A nanobody against an HTH HARE-type domain-containing protein

A tyrosine on a helix of the target, an HTH HARE-type domain-containing protein, lies where the nanobody's CDR2 and CDR3 loops meet.

The target sequence is: MSKYDQAAIEAVELIYQGATNSPVEAWDIATSELFGKGSWGQKKGCPKNAFLGLCEEGCIEGIPKGLYNTRRKSKNKDYAIKAVKLIKVQPNLLENIKELWNKVTNNSGISHNHQMDVVKALSKKNYIQG

The starting binder is: QVQLQESGGGLVQAGGSLRLSCTTSGRTSDEYNISWFRQAPGEEREFVGAIFARNGNTYYADSVKGRFTISRDNAKNTFYLQMNSLKTEDTAVYYCAATSRNGFIGRPEYYDYWGQGTQVTVSS

Predicted structure:
């Protein structure tokens, strides 16, 4: 399990406990703990924007749909949402992250950078709602 | 329009166990997330744990994780809070609460329906 898998789970659980209502704050807290505050690992945008995109679209059980990410639009939100939809119809893709990423990007050759780690971690925890 | 009623509270010695029940009106197990909250005198309501309507998955506050278990019996429209290894700091009024909204499960303001509460007192 990567640190981004752990960050996604911890961020959701911080929200569940009522420690914060902000997915941005939850992600920052979790990644500060796992990578160190201000680190390159914490600043990596691909997994962060995948996570926040799932939150914004209401894909995560117990986190309401909303406008949480104040940054510019990111394709990583679209990738995460497409991954959730694909897993619903082809659950076996959860066990093949390379194939999942290829389908999400239409075999474009874009390098995977932990976006599917977030989707996989939350799906395996049953935190993704239908 | 959903009614909730807690029961099973009482006095118990530290290290002991209690099981609380939350009986719901009608069929709520697949429409509502059910959470347990507790409130000690002079404090705000504290999240204890939740069970999600869609998949029956559970989540617990760190203070009770490993000691408390939430379960449900759909045939009886009843949810349970099994409390083991009780400590004096677990003394509180325990509430069950329900929401059908996509809201933050750890925050009491997102719950539409509340029981009246049942007292749990843990003596040393």
């Amino acid at each position: 399990m990567s640190k981004y898998d752990q960050a996604a789970i911890e961020a959701v659980e911080l929200i569940y406990q009522g420690a914060t209502n902000s997915p941005v704050e939850a992600w920052d807290i979790a990644t500060s703990e796992l990578f160190g505050k201000g680190s390159w690992g914490q600043k990596k945008g691909c997994p962060k924007n995948a996570f926040l995109g799932l939150c914004e679209e209401g894909c995560i059980e117990g986190i309401p749909k909303g406008l949480y990410n104040t940054r510019r639009k990111s394709k990583n939100k679209d990738y995460a949402i497409k991954a959730v939809k694909l897993i619903k119809v082809q659950p076996n893709l959860l066990e093949n992250i390379k194939e999942l990423w290829n389908k999400v990007t239409n075999n474009s050759g874009i390098s995977h950078n932990h976006q599917m780690d977030v989707v996989k971690a939350l799906s395996k925890k049953n935190y993704i709602q239908g | 329009q959903v009614q909730l009623q807690e029961s099973g509270g009482g006095l118990v010695q530290a290290g002991g166990s209690l099981r609380l029940s939350c009986t719901t009106s009608g069929r709520t197990s697949d429409e509502y997330n059910i959470s347990w909250f507790r409130q000690a005198p002079g404090e705000e309501r504290e999240f204890v744990g939740a069970i999600f309507a869609r998949n029956g998955n559970t989540y617990y506050a760190d203070s009770v994780k490993g000691r408390f278990t939430i379960s449900r019996d759909n045939a009886k429209n009843t949810f349970y809070l099994q409390m083991n290894s009780l400590k004096t700091e677990d003394t509180a009024v325990y509430y069950c609460a329900a929401t059908s909204r996509n809201g933050f499960i750890g925050r009491p303001e997102y719950y539409d329906y509340w029981g009246q509460g049942t007292q749990v007192t843990v003596s040393s």

Every structure and binding outcome here comes from prediction, and none from measurement. Residues are numbered sequentially along each chain, without an antibody numbering scheme.

That tyrosine is Tyr16. Binder residues Phe52, Tyr59 and Ile105 rest against it, and Gly106 hydrogen-bonds to it, backbone to backbone. CDR2 also reaches the target's Glu61 and its C-terminal stretch from Lys125 to Gln129, while CDR3 covers its Ile15, Gly18, Asn21 and Pro64. Each design is made from the running best, initially the starting binder.

1. If p.Ile105Tyr and p.Gly106Glu go ahead, the running best is predicted to remain the better binder. Both CDR3 positions originally meet the target's Tyr16, and the variant has no reliable placement on the target. A larger ring may crowd the site, or glutamate may disturb the close backbone approach that glycine allows, but the two effects cannot be separated.

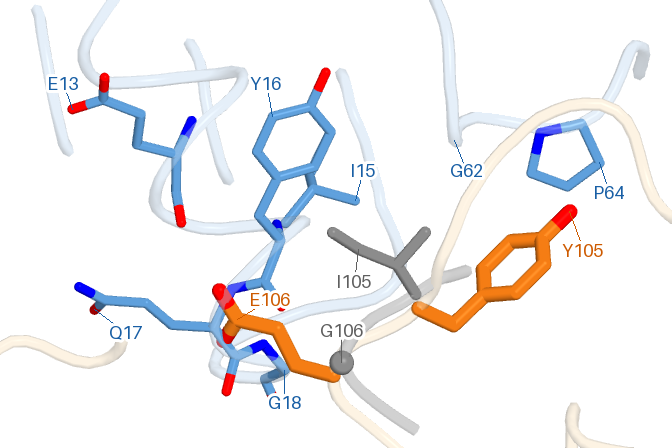
The p.Ile105Tyr and p.Gly106Glu substitutions are overlaid on the earlier pose near target Tyr16 and Gln17, with old side chains gray, new ones orange and target residues blue. Each close-up shows one of several predicted models, with close polar atoms joined by dashes; the text goes by what most predictions agree on, which may be fewer bonds.

2. Owing to p.Tyr59Lys and p.Phe104Lys, the complex is expected to weaken. In CDR2, Tyr59 lies along the target's helical Glu13, Tyr16 and Gln17 and hydrogen-bonds to Gln17. In CDR3, Phe104 sits against target Ile15, Asn21 and Pro64. With both rings replaced, no dependable pose emerges, plausibly because flexible, charged lysines cover these surfaces poorly.

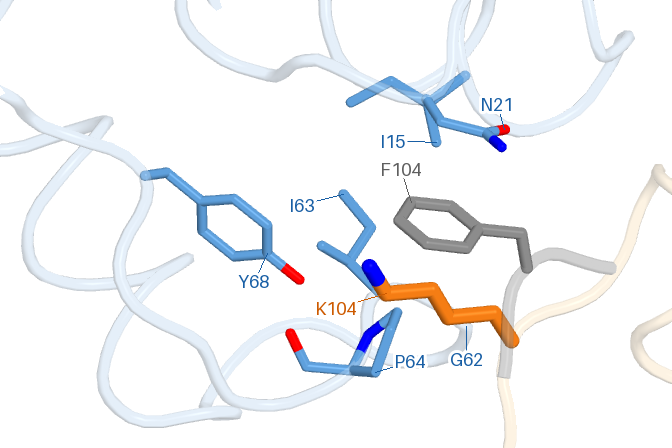
The p.Phe104Lys substitution is overlaid on the earlier pose beside target Ile15, Asn21 and Pro64.

3. For the binder carrying p.Phe104Gly, the predicted association is disfavored relative to the running best. Glycine removes the whole side chain that covers target Ile15, Asn21 and Pro64, and the binder's position becomes uncertain. This single substitution suggests that the ring's packing matters, although glycine may also loosen the loop.

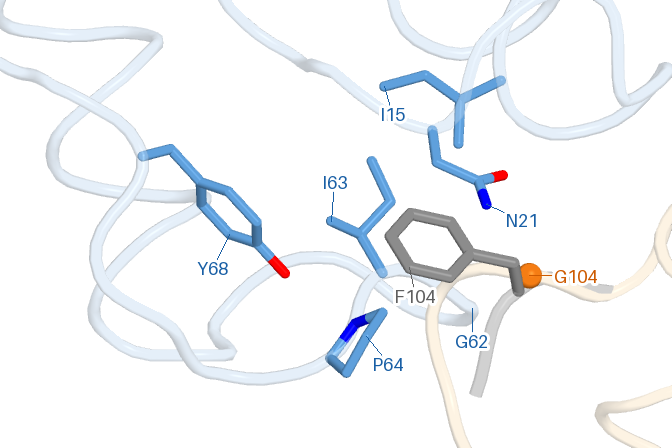
The p.Phe104Gly substitution is laid onto the earlier pose among target Ile15, Asn21 and Pro64.

4. Once p.Asn102Leu is made, the binder is expected to grip more loosely than the running best. Asn102 in CDR3 leans on the target's loop residue Pro64, whereas the leucine design finds no convincing fit. Leucine might seem a natural partner for proline, but its shape or its lack of a polar amide may suit this spot poorly.

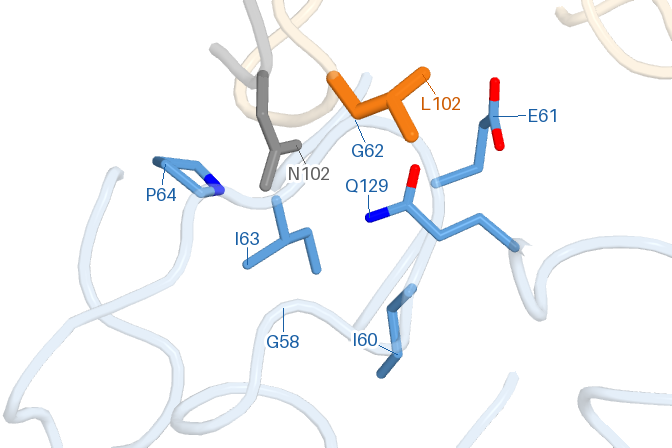
The p.Asn102Leu substitution is superimposed on the earlier pose near target Glu61, Gly62 and Pro64.

5. For the p.Phe52Trp design, the computed verdict is an impaired binder. Phe52 in CDR2 spans the target's helical Tyr16 and its loop residue Glu61. Tryptophan keeps the aromatic character, yet the complex cannot be modelled with confidence, so the double ring may be too large for the space.

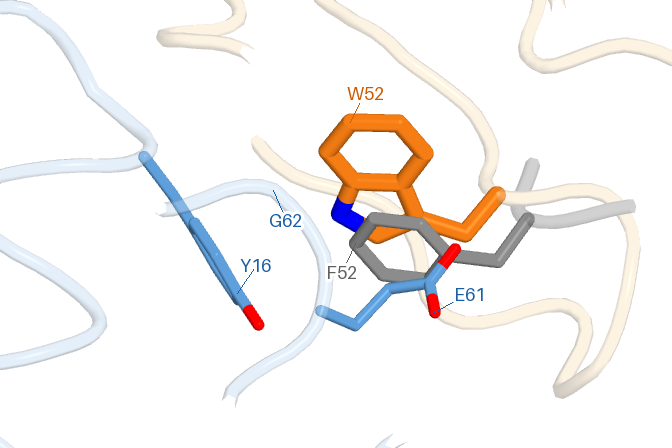
The p.Phe52Trp substitution appears with target Tyr16, Glu61 and Gly62.

6. The design with p.Arg54Tyr and p.Phe104Pro is predicted to engage the target less strongly than the running best. Arg54 in CDR2 originally touches target Gln129, and Phe104 covers the patch around target Pro64. Neither replacement can be placed reliably. Proline removes the aromatic ring and constrains the backbone, while tyrosine removes a charge, and either could contribute.

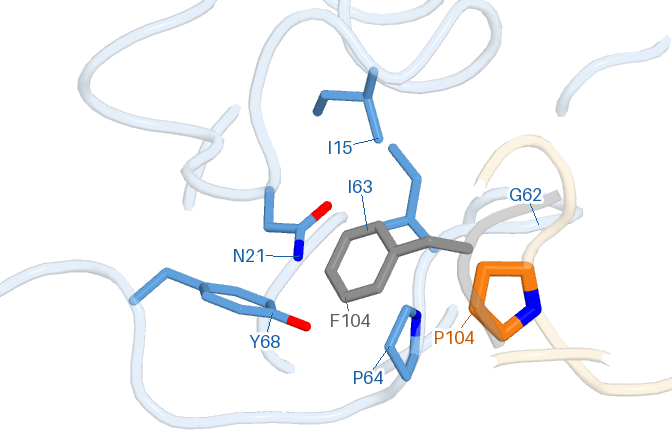
The p.Phe104Pro substitution is overlaid on the earlier pose beside target Ile15, Asn21 and Pro64.

7. If p.Asn55Tyr and p.Phe104Gln go ahead, the running best is expected to stay the better binder. Asn55 in CDR2 hydrogen-bonds to the backbone of target Asn126, a short reach that tyrosine probably cannot reproduce. Glutamine at 104 offers a polar amide where a ring meets target Ile15 and Pro64. The pair gives no trustworthy pose, and the share of each is unknown.

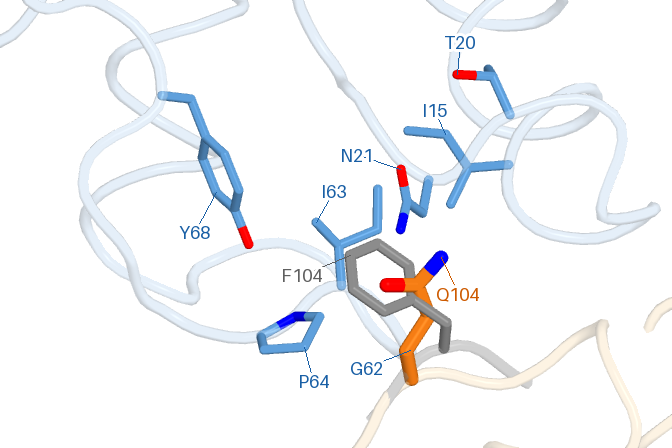
The p.Phe104Gln substitution appears among target Ile15, Thr20, Asn21 and Pro64.

8. Owing to p.Phe52Asn and p.Asn102His, the modelled complex weakens. The binder gives up the ring against target Tyr16 and Glu61, and puts a bulkier group at the position beside target Pro64. Its docking is left unresolved, perhaps through too little packing at one position, crowding at the other, or both.

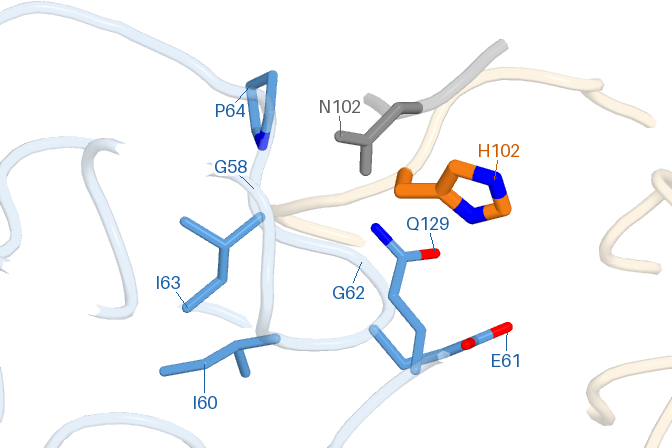
The p.Asn102His substitution is laid onto the earlier pose near target Glu61, Gly62 and Pro64.

9. For the binder carrying p.Phe104Leu, the computed association is disfavored relative to the running best. Leucine is hydrophobic like phenylalanine, yet it yields no settled arrangement against target Ile15, Asn21 and Pro64. The likely lesson is that this patch needs the ring's reach and flat face as well as its nonpolar character.

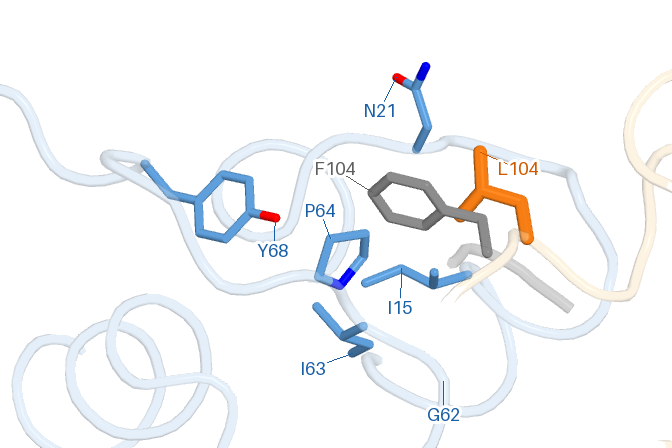
The p.Phe104Leu substitution is shown with target Ile15, Asn21, Pro64 and Tyr68.

10. Once p.Tyr59Leu is made, the binder is predicted to grip about as tightly as the running best. Leucine still meets target Tyr16 but gives up Glu13 and Gln17. Elsewhere, binder Phe52 leaves Tyr16, and Asn55 and Asn57 lose their hydrogen bonds to the target backbone. In exchange, Asn55 hydrogen-bonds to target Glu61, Phe104 reaches target Tyr68, and Ile105 makes a backbone hydrogen bond with target Gly62. Gains and losses seem to balance, and the starting binder remains the running best.

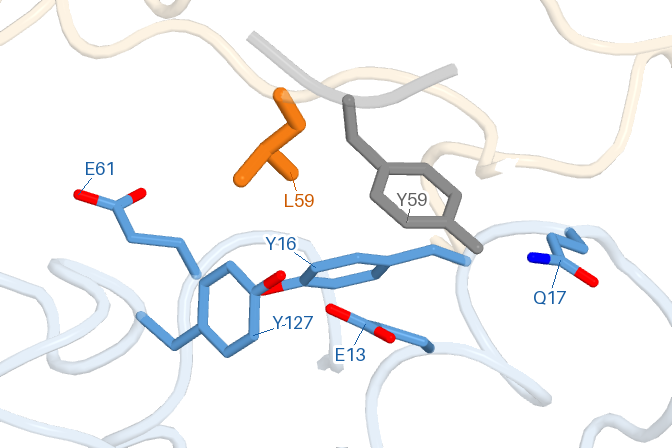
The p.Tyr59Leu substitution appears beside target Glu13, Tyr16 and Gln17.

11. For the design with p.Phe52Tyr and p.Arg54Val, the predicted verdict is an impaired binder. Tyrosine adds a hydroxyl to the ring that meets target Tyr16 and Glu61, and valine may be too short to reach target Gln129 as arginine does. No clear binding geometry emerges to tell these effects apart.

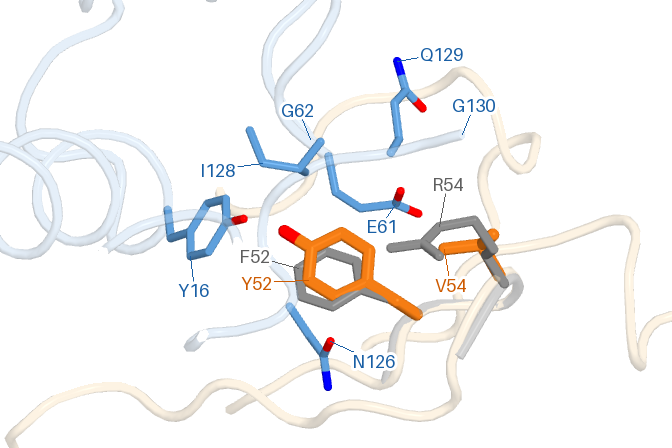
The p.Phe52Tyr and p.Arg54Val substitutions are overlaid on the earlier pose near target Tyr16, Glu61 and Gln129.

12. The design with p.Asp30Ser and p.Gly103Asn is predicted to engage the target far more strongly than the running best. Position 30 in CDR1 has no lasting target contact before or after. In CDR3, Gly103 only grazes target Gly62 and Pro64, and asparagine brushes these and Ile63. The contacts do not explain so large a gain. Replacing glycine may steady the loop, or losing a negative charge may help, but neither substitution is tested alone. Both are carried forward in the new running best.

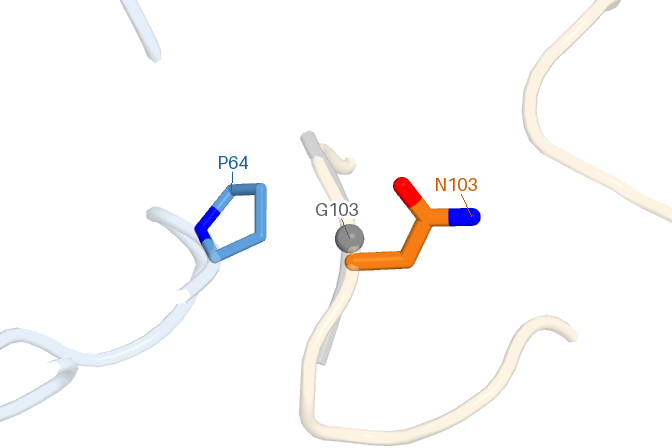
The p.Gly103Asn substitution is shown next to target Pro64.

13. If p.Asn103Ile and p.Ile105Leu go ahead, the running best is predicted to remain the better binder. Position 103 still skims target Gly62, Ile63 and Pro64, and position 105 still rests on target Tyr16. Binder Asn33, Asp62 and Asn102 gain hydrogen bonds to target Glu61, Gln17 and the Ile60 backbone, respectively, while binder Arg107 loses its packing against Gly18. These shifts do not readily explain the decline, and added hydrogen bonds evidently guarantee nothing.

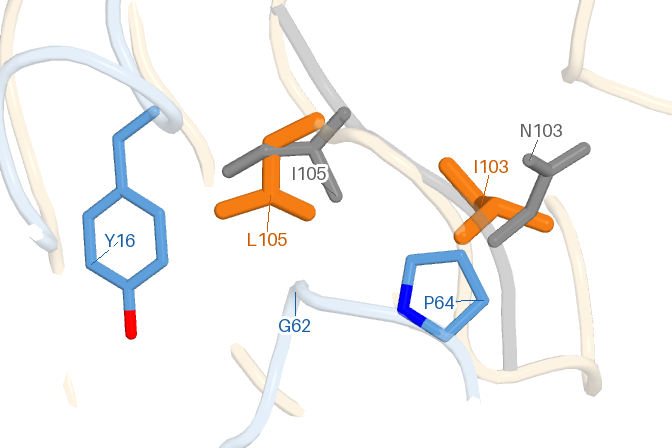
The p.Asn103Ile and p.Ile105Leu substitutions appear with target Tyr16, Gly62 and Pro64.

14. Owing to p.Arg54Tyr, the complex is expected to weaken greatly. In the running best, Arg54 now lies against target Glu61, Gln129 and Gly130, with a salt bridge to Glu61 and a hydrogen bond to Gln129. The tyrosine design has no credible pose. A rigid, neutral ring probably cannot replace a long, positive side chain linking these target loops.

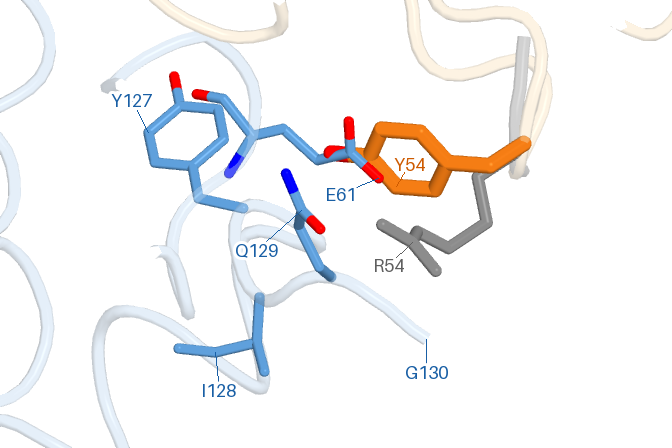
The p.Arg54Tyr substitution is superimposed on the earlier pose near target Glu61, Gln129 and Gly130.

15. For the binder carrying p.Arg107Tyr, the predicted association is disfavored relative to the running best. Arg107 in CDR3 touches target Gly18 and hydrogen-bonds to its backbone, and tyrosine extends both kinds of contact to Thr20 and Asn21. However, binder Arg54 loses its hydrogen bond to Gln129, and binder Asn57 its packing against Asn126. The local gain may come at the expense of the fit of CDR2.

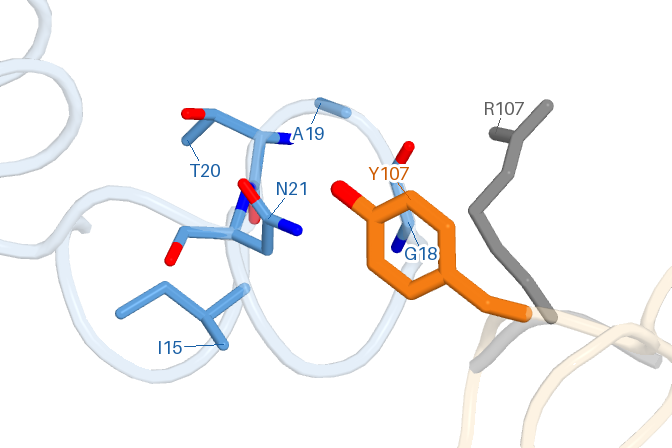
The p.Arg107Tyr substitution appears beside target Gly18, Thr20 and Asn21.

16. Once p.Ser29Phe is made, the binder is expected to grip more tightly than the running best. Neither serine nor phenylalanine at this CDR1 position keeps a steady contact with the target, so the contacts offer no explanation. The ring might help organize the binder's own loops. This design becomes the running best.

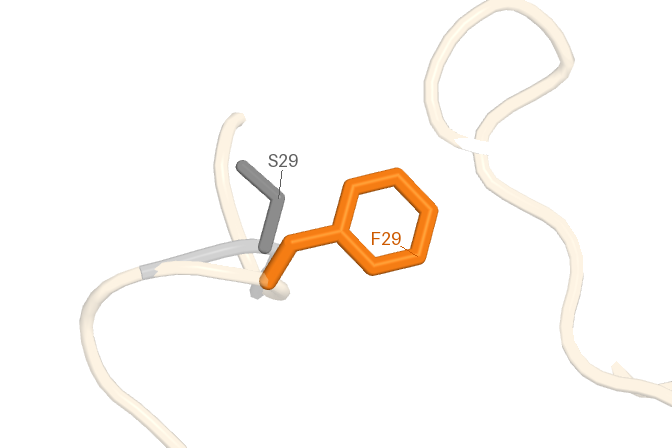
The p.Ser29Phe substitution is shown with no target residue close enough to draw.

17. For the design with p.Phe52Tyr and p.Asn55Leu, the computed verdict is a severely impaired binder. In the running best, Phe52 meets target Tyr16 and Glu61, and Asn55 hydrogen-bonds to both backbone and side chain of target Asn126. The variant cannot be positioned with any assurance. Leucine's side chain cannot form such bonds, and the added hydroxyl at 52 may fit poorly, so either could be responsible. Neither is kept.

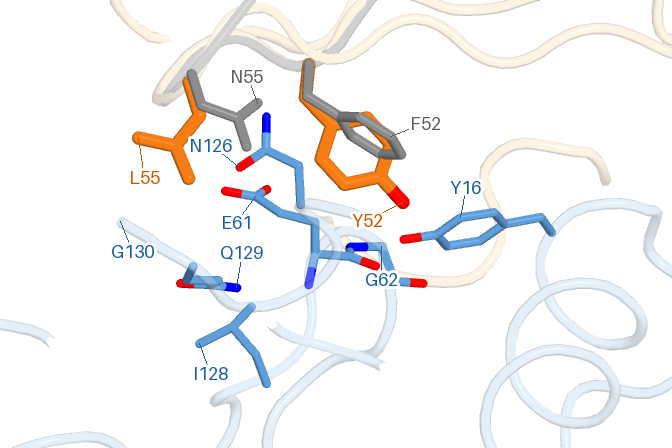
The p.Phe52Tyr and p.Asn55Leu substitutions are overlaid on the earlier pose near target Tyr16, Glu61 and Asn126.

The best overall is design 16, which carries p.Ser29Phe, p.Asp30Ser and p.Gly103Asn. It is predicted to bind far better than the starting binder, and its interface is modelled with confidence.

Its sequence is: QVQLQESGGGLVQAGGSLRLSCTTSGRTFSEYNISWFRQAPGEEREFVGAIFARNGNTYYADSVKGRFTISRDNAKNTFYLQMNSLKTEDTAVYYCAATSRNNFIGRPEYYDYWGQGTQVTVSS

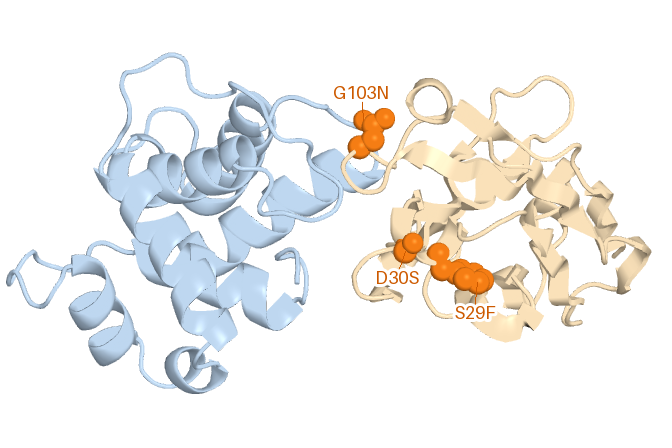
The whole final complex shows the target in pale blue and the binder in pale orange, with side chains that differ from the start as orange spheres.

The predictions favor a binder that surrounds the target's Tyr16 with nonpolar side chains: Phe52, Tyr59 and Ile105. Phenylalanine is preferred at 52, where tryptophan fares worse alone, and tyrosine and asparagine fare worse in paired substitutions. Position 59 accepts leucine about as well as tyrosine. Next to this cluster, Phe104 covers target Ile15, Asn21, Ile63 and Pro64, and every design that replaces it does worse, even with leucine.

Around this core, the predictions favor polar partners for the target's C-terminal loop: a long, positive Arg54 at target Gln129, and the short amides of Asn55 and Asn57 at target Asn126. Beside target Gly18, arginine at binder position 107 is preferred to tyrosine.

The predicted gains come from positions with little or no target contact, namely Phe29 and the pairing of Ser30 with Asn103. The favored course is to keep those residues, to avoid resizing the core phenylalanines or exchanging the polar contacts for aromatic or hydrophobic groups, and to judge any new contact by its effect on the whole interface.